The target is a putative aconitase subunit 2 from Bacillales.

Target sequence: MNKIKNVIPIQKAFGDPITSDVVVLTGGFSPRYHLNRVTGEFSVEGHPIDGQKVSGKILVCDYARGGIAAGWALNMLKDKGFAPSALVFMKANPVMVQGAIFADIPIAEGFDEAYFELLKQSTRITLDAEKKQIIIES

Starting minibinder: SEELKREIKALIRIIESGKTPPFSEVQSVMERVGRFFWDATSSGDIDPEAFRAAYRLTRLAQAQFEQ

A model of the two together, with the target as the first chain:
């Protein structure tokens, strides 16, 4: 099949379809380390996206980091209304997956590295878990 | 799987008895839960009993280890 400009295939996904603003993080993501658990803002001093609101947005990351406490942090953020609307990884890990599923946060894994730059240039995307794709909306 | 469900329930019983299981054992079981659920979402079905048991375990473990 030819490449469709605005459609990115993914390998695995769970959750209802969701369209939202996107935040892209190069490198590993741990909700426990990288997010302020009270505000849902990215919170790593000196980081390029420090202070950006991740709450209510689709967070796209290189890989998932952390143990089961990362999933607990997701659930706490969800209960407070400060969780990301979805998590998208090139490479997830099992504890992040079960954490996201328990928190009812859509999660996806397995977009090709070549799409990372396109995602960084995007402002809104749709994650469609059933069709296993990301659609670039803008 | 039936073996994973038995392991989950065993850890729940330890915590409910007032004992503290090793954090690494809880994490290992929950990693296997994650892999099992990820595979199940591809086939369309997560076993509801396994889901409820794993959810209870992670809630109990959170209360135990985050305090």
């Amino acid at each position: 099949m030819n490449k469709i400009k605005n459609v990115i295939p993914i390998q695995k996904a769970f959750g209802d379809p969701i369209t939202s603003d996107v935040v892209v993080l190069t490198g590993g993501f741990s909700p426990r380390y990288h997010l302020n658990r009270v505000t849902g803002e990215f919170s790593v001093e000196g980081h390029p996206i420090d202070g950006q609101k991740v709450s209510g947005k689709i967070l796209v990351c290189d890989y998932a980091r952390g143990g089961i406490a990362a999933g607990w942090a997701l659930n706490m953020l969800k209960d407070k209304g400060f969780a990301p609307s979805a998590l998208v990884f090139m490479k997830a890990n099992p504890v992040m997956v079960q954490g996201a599923i328990f928190a009812d946060i859509p999660i996806a894994e397995g977009f090709d590295e070549a799409y990372f730059e396109l995602l960084k240039q995007s402002t809104r995307i749709t994650l469609d878990a059933e069709k296993k794709q990301i659609i670039i909306e803008s | 799987s039936e073996e994973l469900k038995r392991e989950i329930k065993a850890l729940i019983r330890i915590i409910e008895s007032g004992k503290t299981p090793p954090f690494s054992e809880v994490q290992s079981v929950m990693e296997r839960v994650g892999r099992f659920f990820w595979d199940a979402t591809s086939s369309g079905d997560i076993d509801p009993e396994a889901f409820r048991a794993a959810y209870r375990l992670t809630r109990l473990a959170q209360a135990q280890f985050e305090q």

Structures and binding outcomes alike are computed, and nothing here has been measured.

The starting binder is the first template, the design against which variants are judged. The first variant has serine in place of Gln27, leucine in place of Met30, lysine in place of Arg35 and isoleucine in place of Thr41. On the target, Gln27 hydrogen-bonds to the Ile68 backbone, Met30 touches Ile68, Gln98 and Phe102, Arg35 meets Pro94, and Thr41 meets Phe14. Predicted affinity is lower, so the template stays. Leu30 keeps only Ile68, and binder Thr58 loses its hydrogen bond to target Trp72. Such losses may add up, but no swap is isolated.

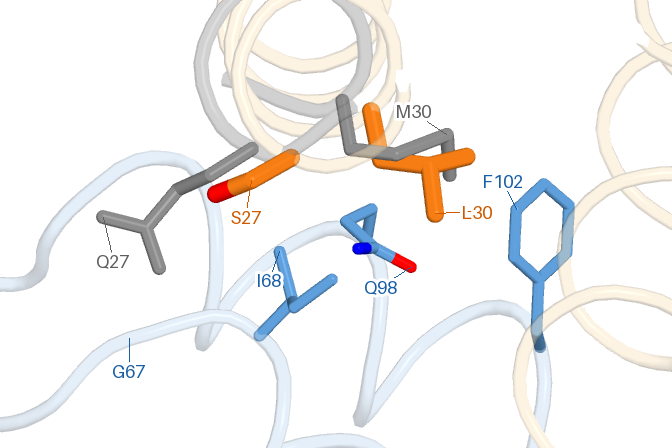
Leucine in place of Met30 and serine in place of Gln27 near target Ile68, Gln98 and Phe102, with old side chains gray, new ones orange and the target blue. In every panel, a dashed line is a polar contact in that particular model; only those that persist from model to model count as bonds in the text.

Next come methionine in place of Glu31, asparagine in place of Thr58, and valine in place of both Gln62 and Phe65. Glu31 touches target Val95, while the others engage target Trp72. Predicted binding is weaker. Asn58 bonds to the target's Asn75 and Phe102 backbone instead, and Val65 moves to Met76. Loosening the hold on Trp72 may outweigh these additions.

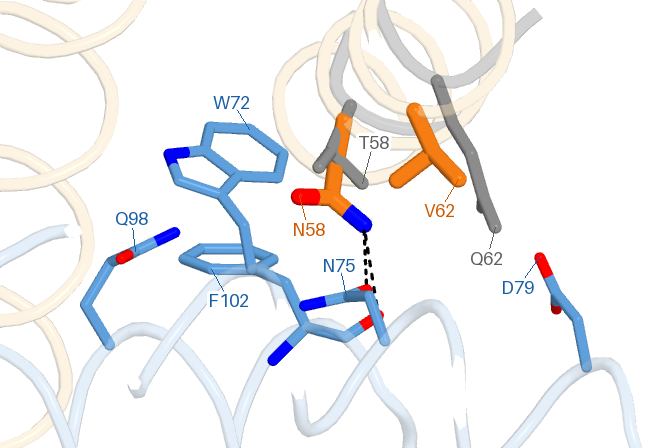
Asparagine in place of Thr58 and valine in place of Gln62 near target Trp72, Asn75 and Phe102, with the old binder overlaid on the new pose.

Another variant has histidine in place of Asp39, asparagine in place of Ser42, tryptophan in place of Tyr55 and tyrosine in place of Phe65. Asp39 forms a salt bridge with target Lys12, which Ser42 grazes; Tyr55 rests on target Phe102 and Phe65 on Trp72. The result is a predicted loss. Trp55 adds target Asn75, but His39 finds no steady partner, so the missing charge pair is a plausible cause.

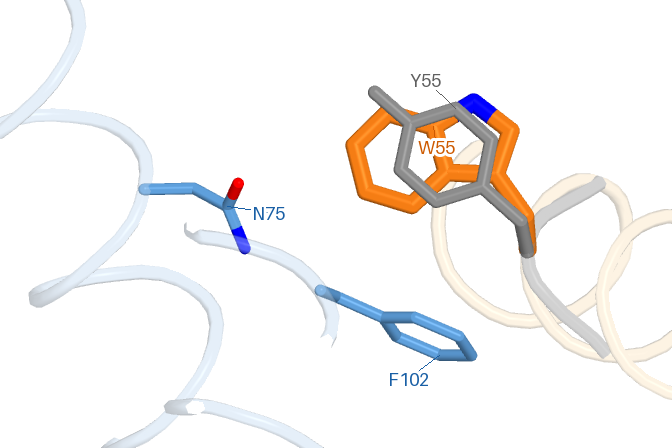
Tryptophan in place of Tyr55, with target Asn75 and Phe102.

Methionine goes in place of both Arg35 and Phe65, serine in place of Asp39 and aspartate in place of Gln62. The old residues contact the target's Pro94, Lys12 and Trp72. The modelled interface deteriorates sharply. The Lys12 salt bridge disappears again, along with binder Thr58's bond to Trp72. Weakening both ends of the site together may explain the size of the drop.

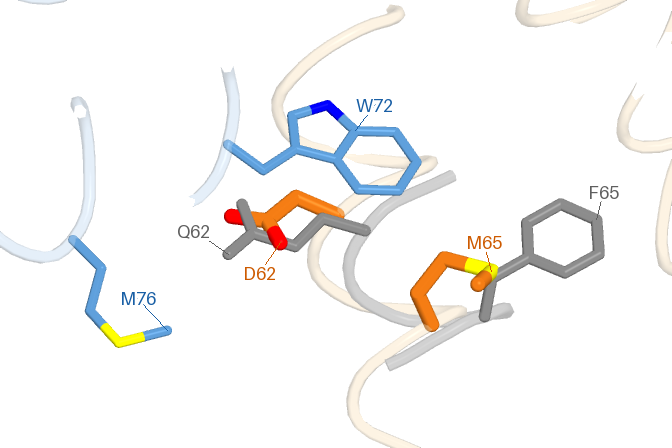
Aspartate in place of Gln62 and methionine in place of Phe65, with target Trp72 and Met76.

The next swaps are glutamate in place of Val26, tyrosine in place of Phe37, valine in place of Thr58 and arginine in place of Gln62. Val26 skims target Ile68, Phe37 lies against Ile101 and Phe102, and the others meet Trp72. Predicted affinity is far lower, and the binder cannot be placed reliably. With no contacts to read, one can only suspect the charge near Ile68 or valine's inability to hydrogen-bond through its side chain.

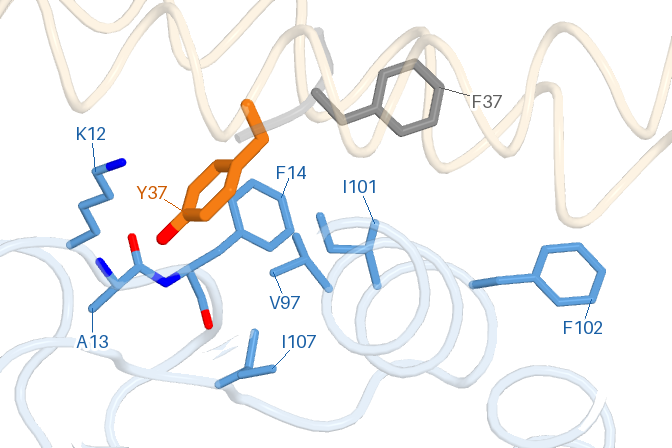
Tyrosine in place of Phe37, with target Phe14, Ile101 and Phe102.

A further variant carries tryptophan in place of Phe23, valine in place of Glu31, methionine in place of Phe37 and tyrosine in place of Ala61. Phe23 and Ala61 adjoin target Trp72, Glu31 touches Val95, and Phe37 covers Ile101 and Phe102. Predicted binding weakens. Trp23 reaches target Ala69 and Tyr61 reaches Ile68, while binder Glu66 lets go of the target. The bigger rings may crowd this end.

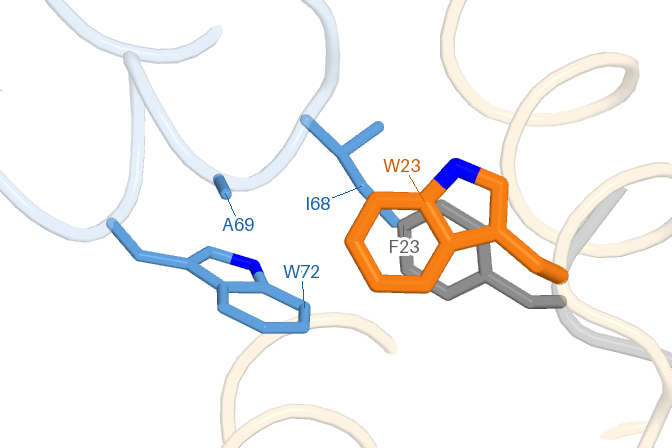
Tryptophan in place of Phe23, with target Ile68, Ala69 and Trp72.

Tyrosine now stands in place of both Phe23 and Phe65, methionine in place of Glu31 and tryptophan in place of Phe37. The old rings cover the target's Ile68, Trp72, Ile101 and Phe102, and Glu31 meets Val95. This brings a predicted loss. Those contacts survive, but binder Thr41 leaves target Phe14, perhaps displaced by the bulkier Trp37 one turn away.

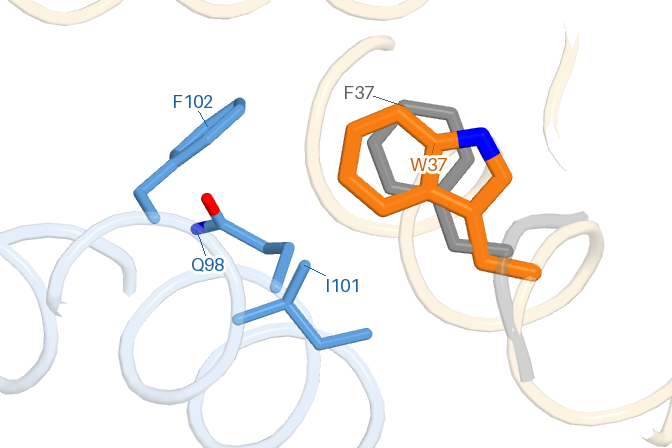
Tryptophan in place of Phe37, with target Gln98, Ile101 and Phe102.

On the binder's third helix, leucine goes in place of both Phe51 and Phe65, glycine in place of Ala54 and histidine in place of Gln62. Phe51 and Ala54 rest on target Phe102, the others on Trp72. Predicted binding is much weaker, with no dependable pose. Removing aromatic rings probably thins the packing, and glycine may loosen the helix.

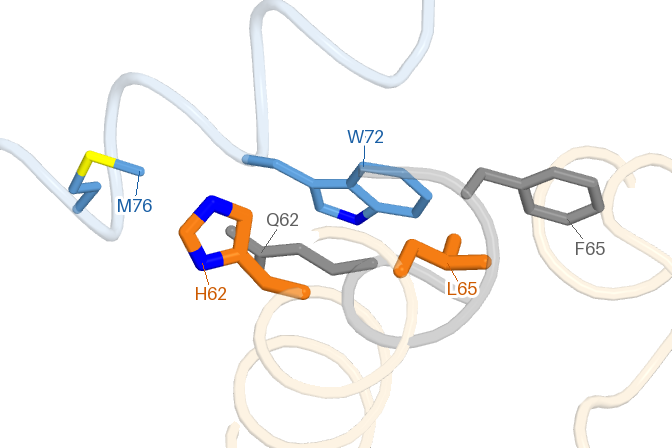
Histidine in place of Gln62 and leucine in place of Phe65, with target Trp72 and Met76.

The following variant has alanine in place of Glu31, tyrosine in place of Trp38, histidine in place of Phe51 and tryptophan in place of Tyr55. Trp38 nestles among target Lys12, Ala13, Phe14, Val97 and Ile107 and hydrogen-bonds to Glu109; the others touch Val95, Ile101 or Phe102. The predicted loss is large, and the pose is uncertain. Tyrosine may fill the tryptophan's pocket poorly, though polar His51 is also a suspect.

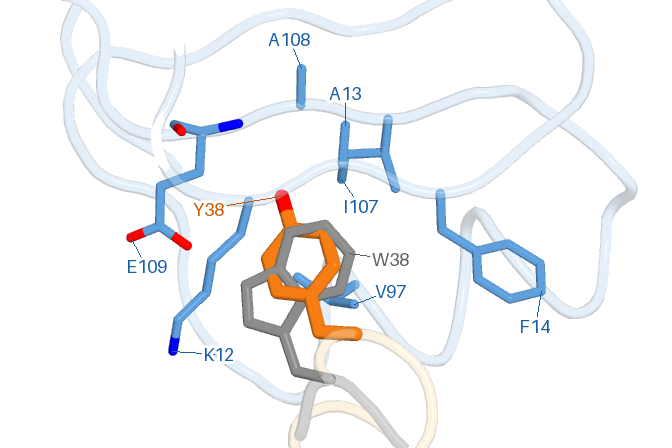
Tyrosine in place of Trp38, with target Phe14, Val97, Ile107 and Glu109.

Phenylalanine in place of Glu31 comes with glutamate in place of Trp38, valine in place of Thr58 and tyrosine in place of Gln62. The originals contact target Val95, the pocket by Glu109, and Trp72. Predicted affinity is much lower, again without a trustworthy pose. An acid probably suits a largely nonpolar pocket badly, especially beside another acid.

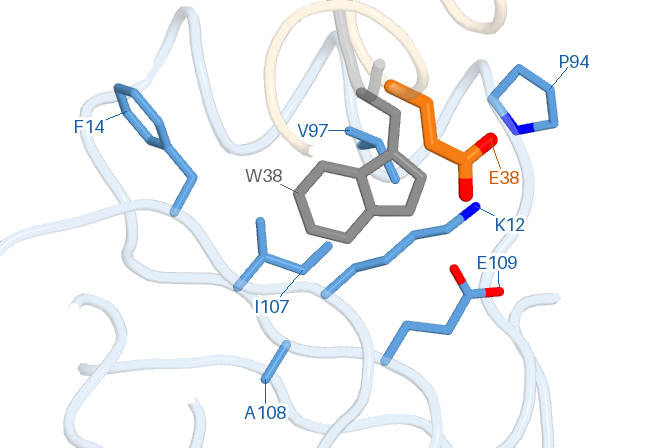
Glutamate in place of Trp38, with target Phe14, Val97, Ile107 and Glu109.

Next are serine in place of Gln27, methionine in place of Glu31, aspartate in place of Ser42 and lysine in place of Gln62. The old side chains meet target Ile68, Val95, Lys12 (faintly) and Trp72, respectively. The modelled interface deteriorates. Asp42 pairs with target Lys12 and Lys132, but binder Phe23 leaves Trp72 and Met30 leaves Gln98. The contacts give no clear cause, although every variant replacing Glu31 so far shows a predicted loss.

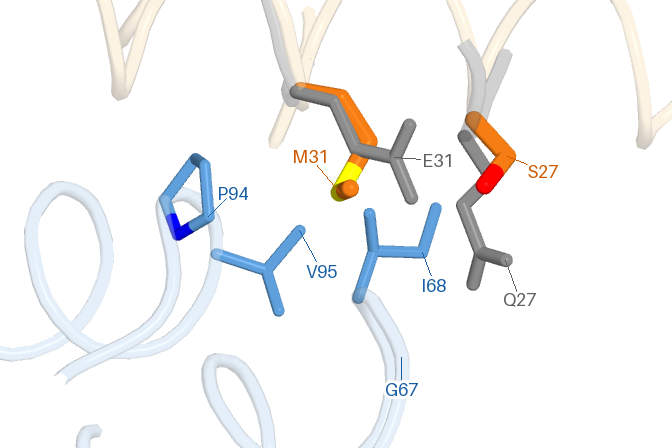
Methionine in place of Glu31 and serine in place of Gln27, with target Ile68, Pro94 and Val95.

Serine goes in place of Gly34, alanine in place of both Phe37 and Phe65, and leucine in place of Tyr55. Gly34 lies close to target Gln98, Phe37 and Tyr55 touch Phe102, and Phe65 touches Trp72. A large predicted loss follows. Ala37 reaches only target Phe14, and Ala65 has no lasting contact. Alanine likely leaves gaps, while Ser34 may prevent a close approach.

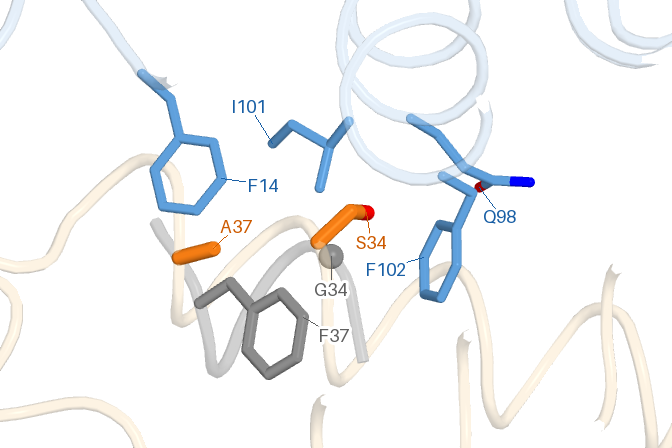
Serine in place of Gly34 and alanine in place of Phe37 near target Phe14, Gln98 and Phe102, with the old binder overlaid on the new pose.

Another variant has serine in place of both Gln27 and Thr58, and lysine in place of both Tyr55 and Gln62. The originals engage the target's Ile68, Phe102 and Trp72. Predicted affinity is essentially unchanged, and the starting design remains the template. Ser58 keeps the hydrogen bond to Trp72, and the lysines keep their predecessors' partners, probably through their nonpolar stems. Binder Glu66 loses its salt bridge to target Arg37, which therefore looks dispensable.

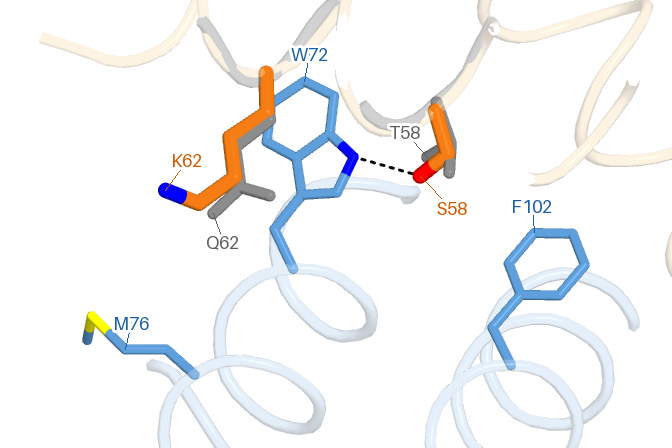
Serine in place of Thr58 and lysine in place of Gln62, with target Trp72, Met76 and Phe102.

Leucine in place of Met30 is combined with serine in place of Val33, isoleucine in place of Phe37 and aspartate in place of Thr58. Met30 touches target Gln98, Val33 only brushes it, Phe37 covers Ile101 and Phe102, and Thr58 bonds to Trp72. Predicted binding is stronger, and this becomes the template. Gln98 now hydrogen-bonds with Ser33 and the backbone of Leu30 and Gly34, and lies against Ile37. Asp58 keeps the Trp72 bond, probably accepting it from the indole NH. Together, the swaps seem to make a better seat for the Gln98 amide.

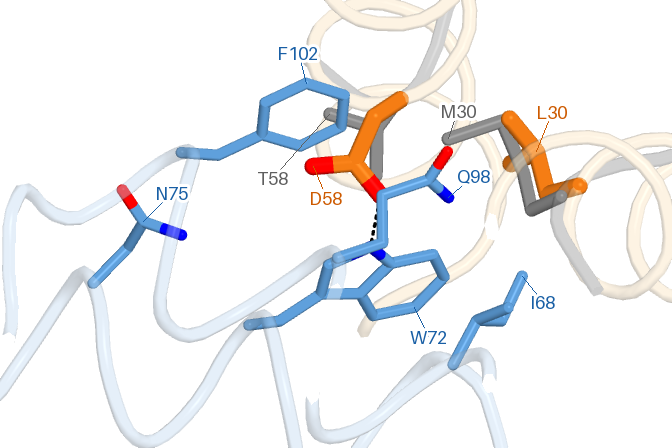
Leucine in place of Met30 and aspartate in place of Thr58, with target Ile68, Trp72, Gln98 and Phe102.

This template receives tyrosine in place of Leu30, valine in place of Ile46, threonine in place of Ala54 and lysine in place of Arg59. Leu30 engages target Ile68 and Gln98, while the others only skim Phe14, Phe102 and Asn75, respectively. Predicted affinity is far lower, so the swaps are dropped. Tyr30 spreads onto target Val95 and Phe102, but binder Ser33 and Ile37 lose their hold on Gln98. The added bulk probably disrupts that seat.

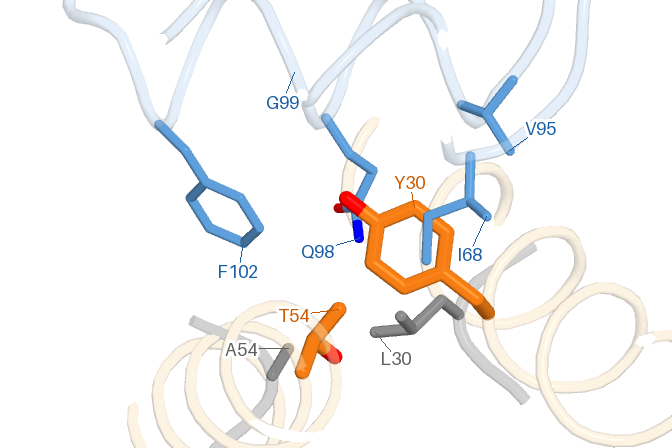
Tyrosine in place of Leu30 and threonine in place of Ala54, with target Ile68, Val95, Gln98 and Phe102.

The same template takes serine in place of Gln27, isoleucine in place of Thr41, asparagine in place of Ser42 and lysine in place of Tyr55. The old residues meet target Ile68, Phe14, Lys12 (lightly) and Phe102, respectively. The outcome is a predicted gain, and the swaps are kept. Ile41 spans target Phe14 and Ile101, Asn42 settles against Lys12, and binder Trp38 also gains Phe14 and Ile101. Tighter nonpolar packing is the likely reason. Each swap appeared earlier in a variant with no predicted gain, so context seems to matter.

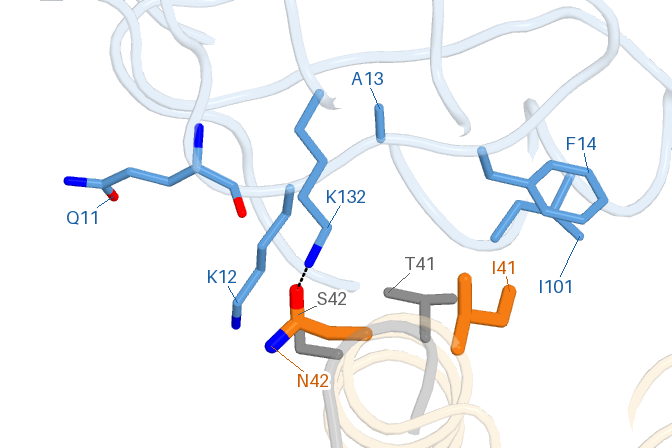
Isoleucine in place of Thr41 and asparagine in place of Ser42, with target Lys12, Phe14 and Ile101.

That variant is the best overall, with a confidently modelled interface and predicted binding far stronger than at the start.

Final minibinder: SEELKREIKALIRIIESGKTPPFSEVSSVLERSGRFIWDAINSGDIDPEAFRAAKRLDRLAQAQFEQ

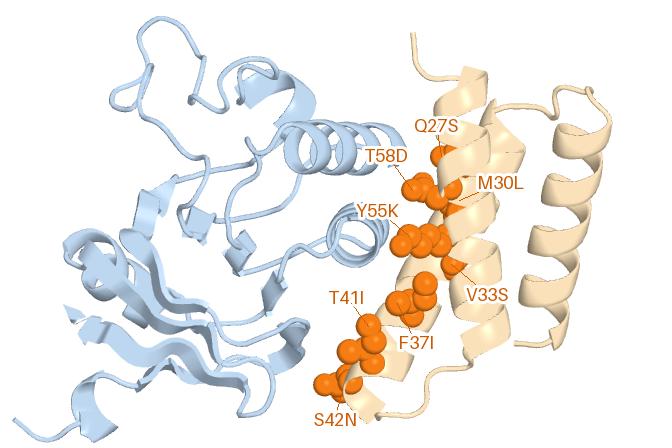
The final complex, with the target pale blue, the binder pale orange and side chains that differ from the start as orange spheres.

Because swaps always come in groups, these preferences are inferences. The predictions favor binder Trp38 in the target pocket lined by Phe14, Val97 and Ile107, with Ile41 alongside and Asp39 paired with target Lys12. Around target Gln98 they favor compact residues that allow hydrogen bonding: Leu30, Ser33, Gly34 and Ile37. Target Ile101 and Phe102 suit a nonpolar cover such as Phe51, while Trp72 suits Phe23, Phe65 and a small hydrogen-bonding residue at binder position 58. Binder positions 27 and 55 tolerate serine and lysine. The predictions disfavor replacing Trp38, Asp39 or Glu31, enlarging the rings at 23 or 37, putting tyrosine at 30, and cutting 37 and 65 down to alanine.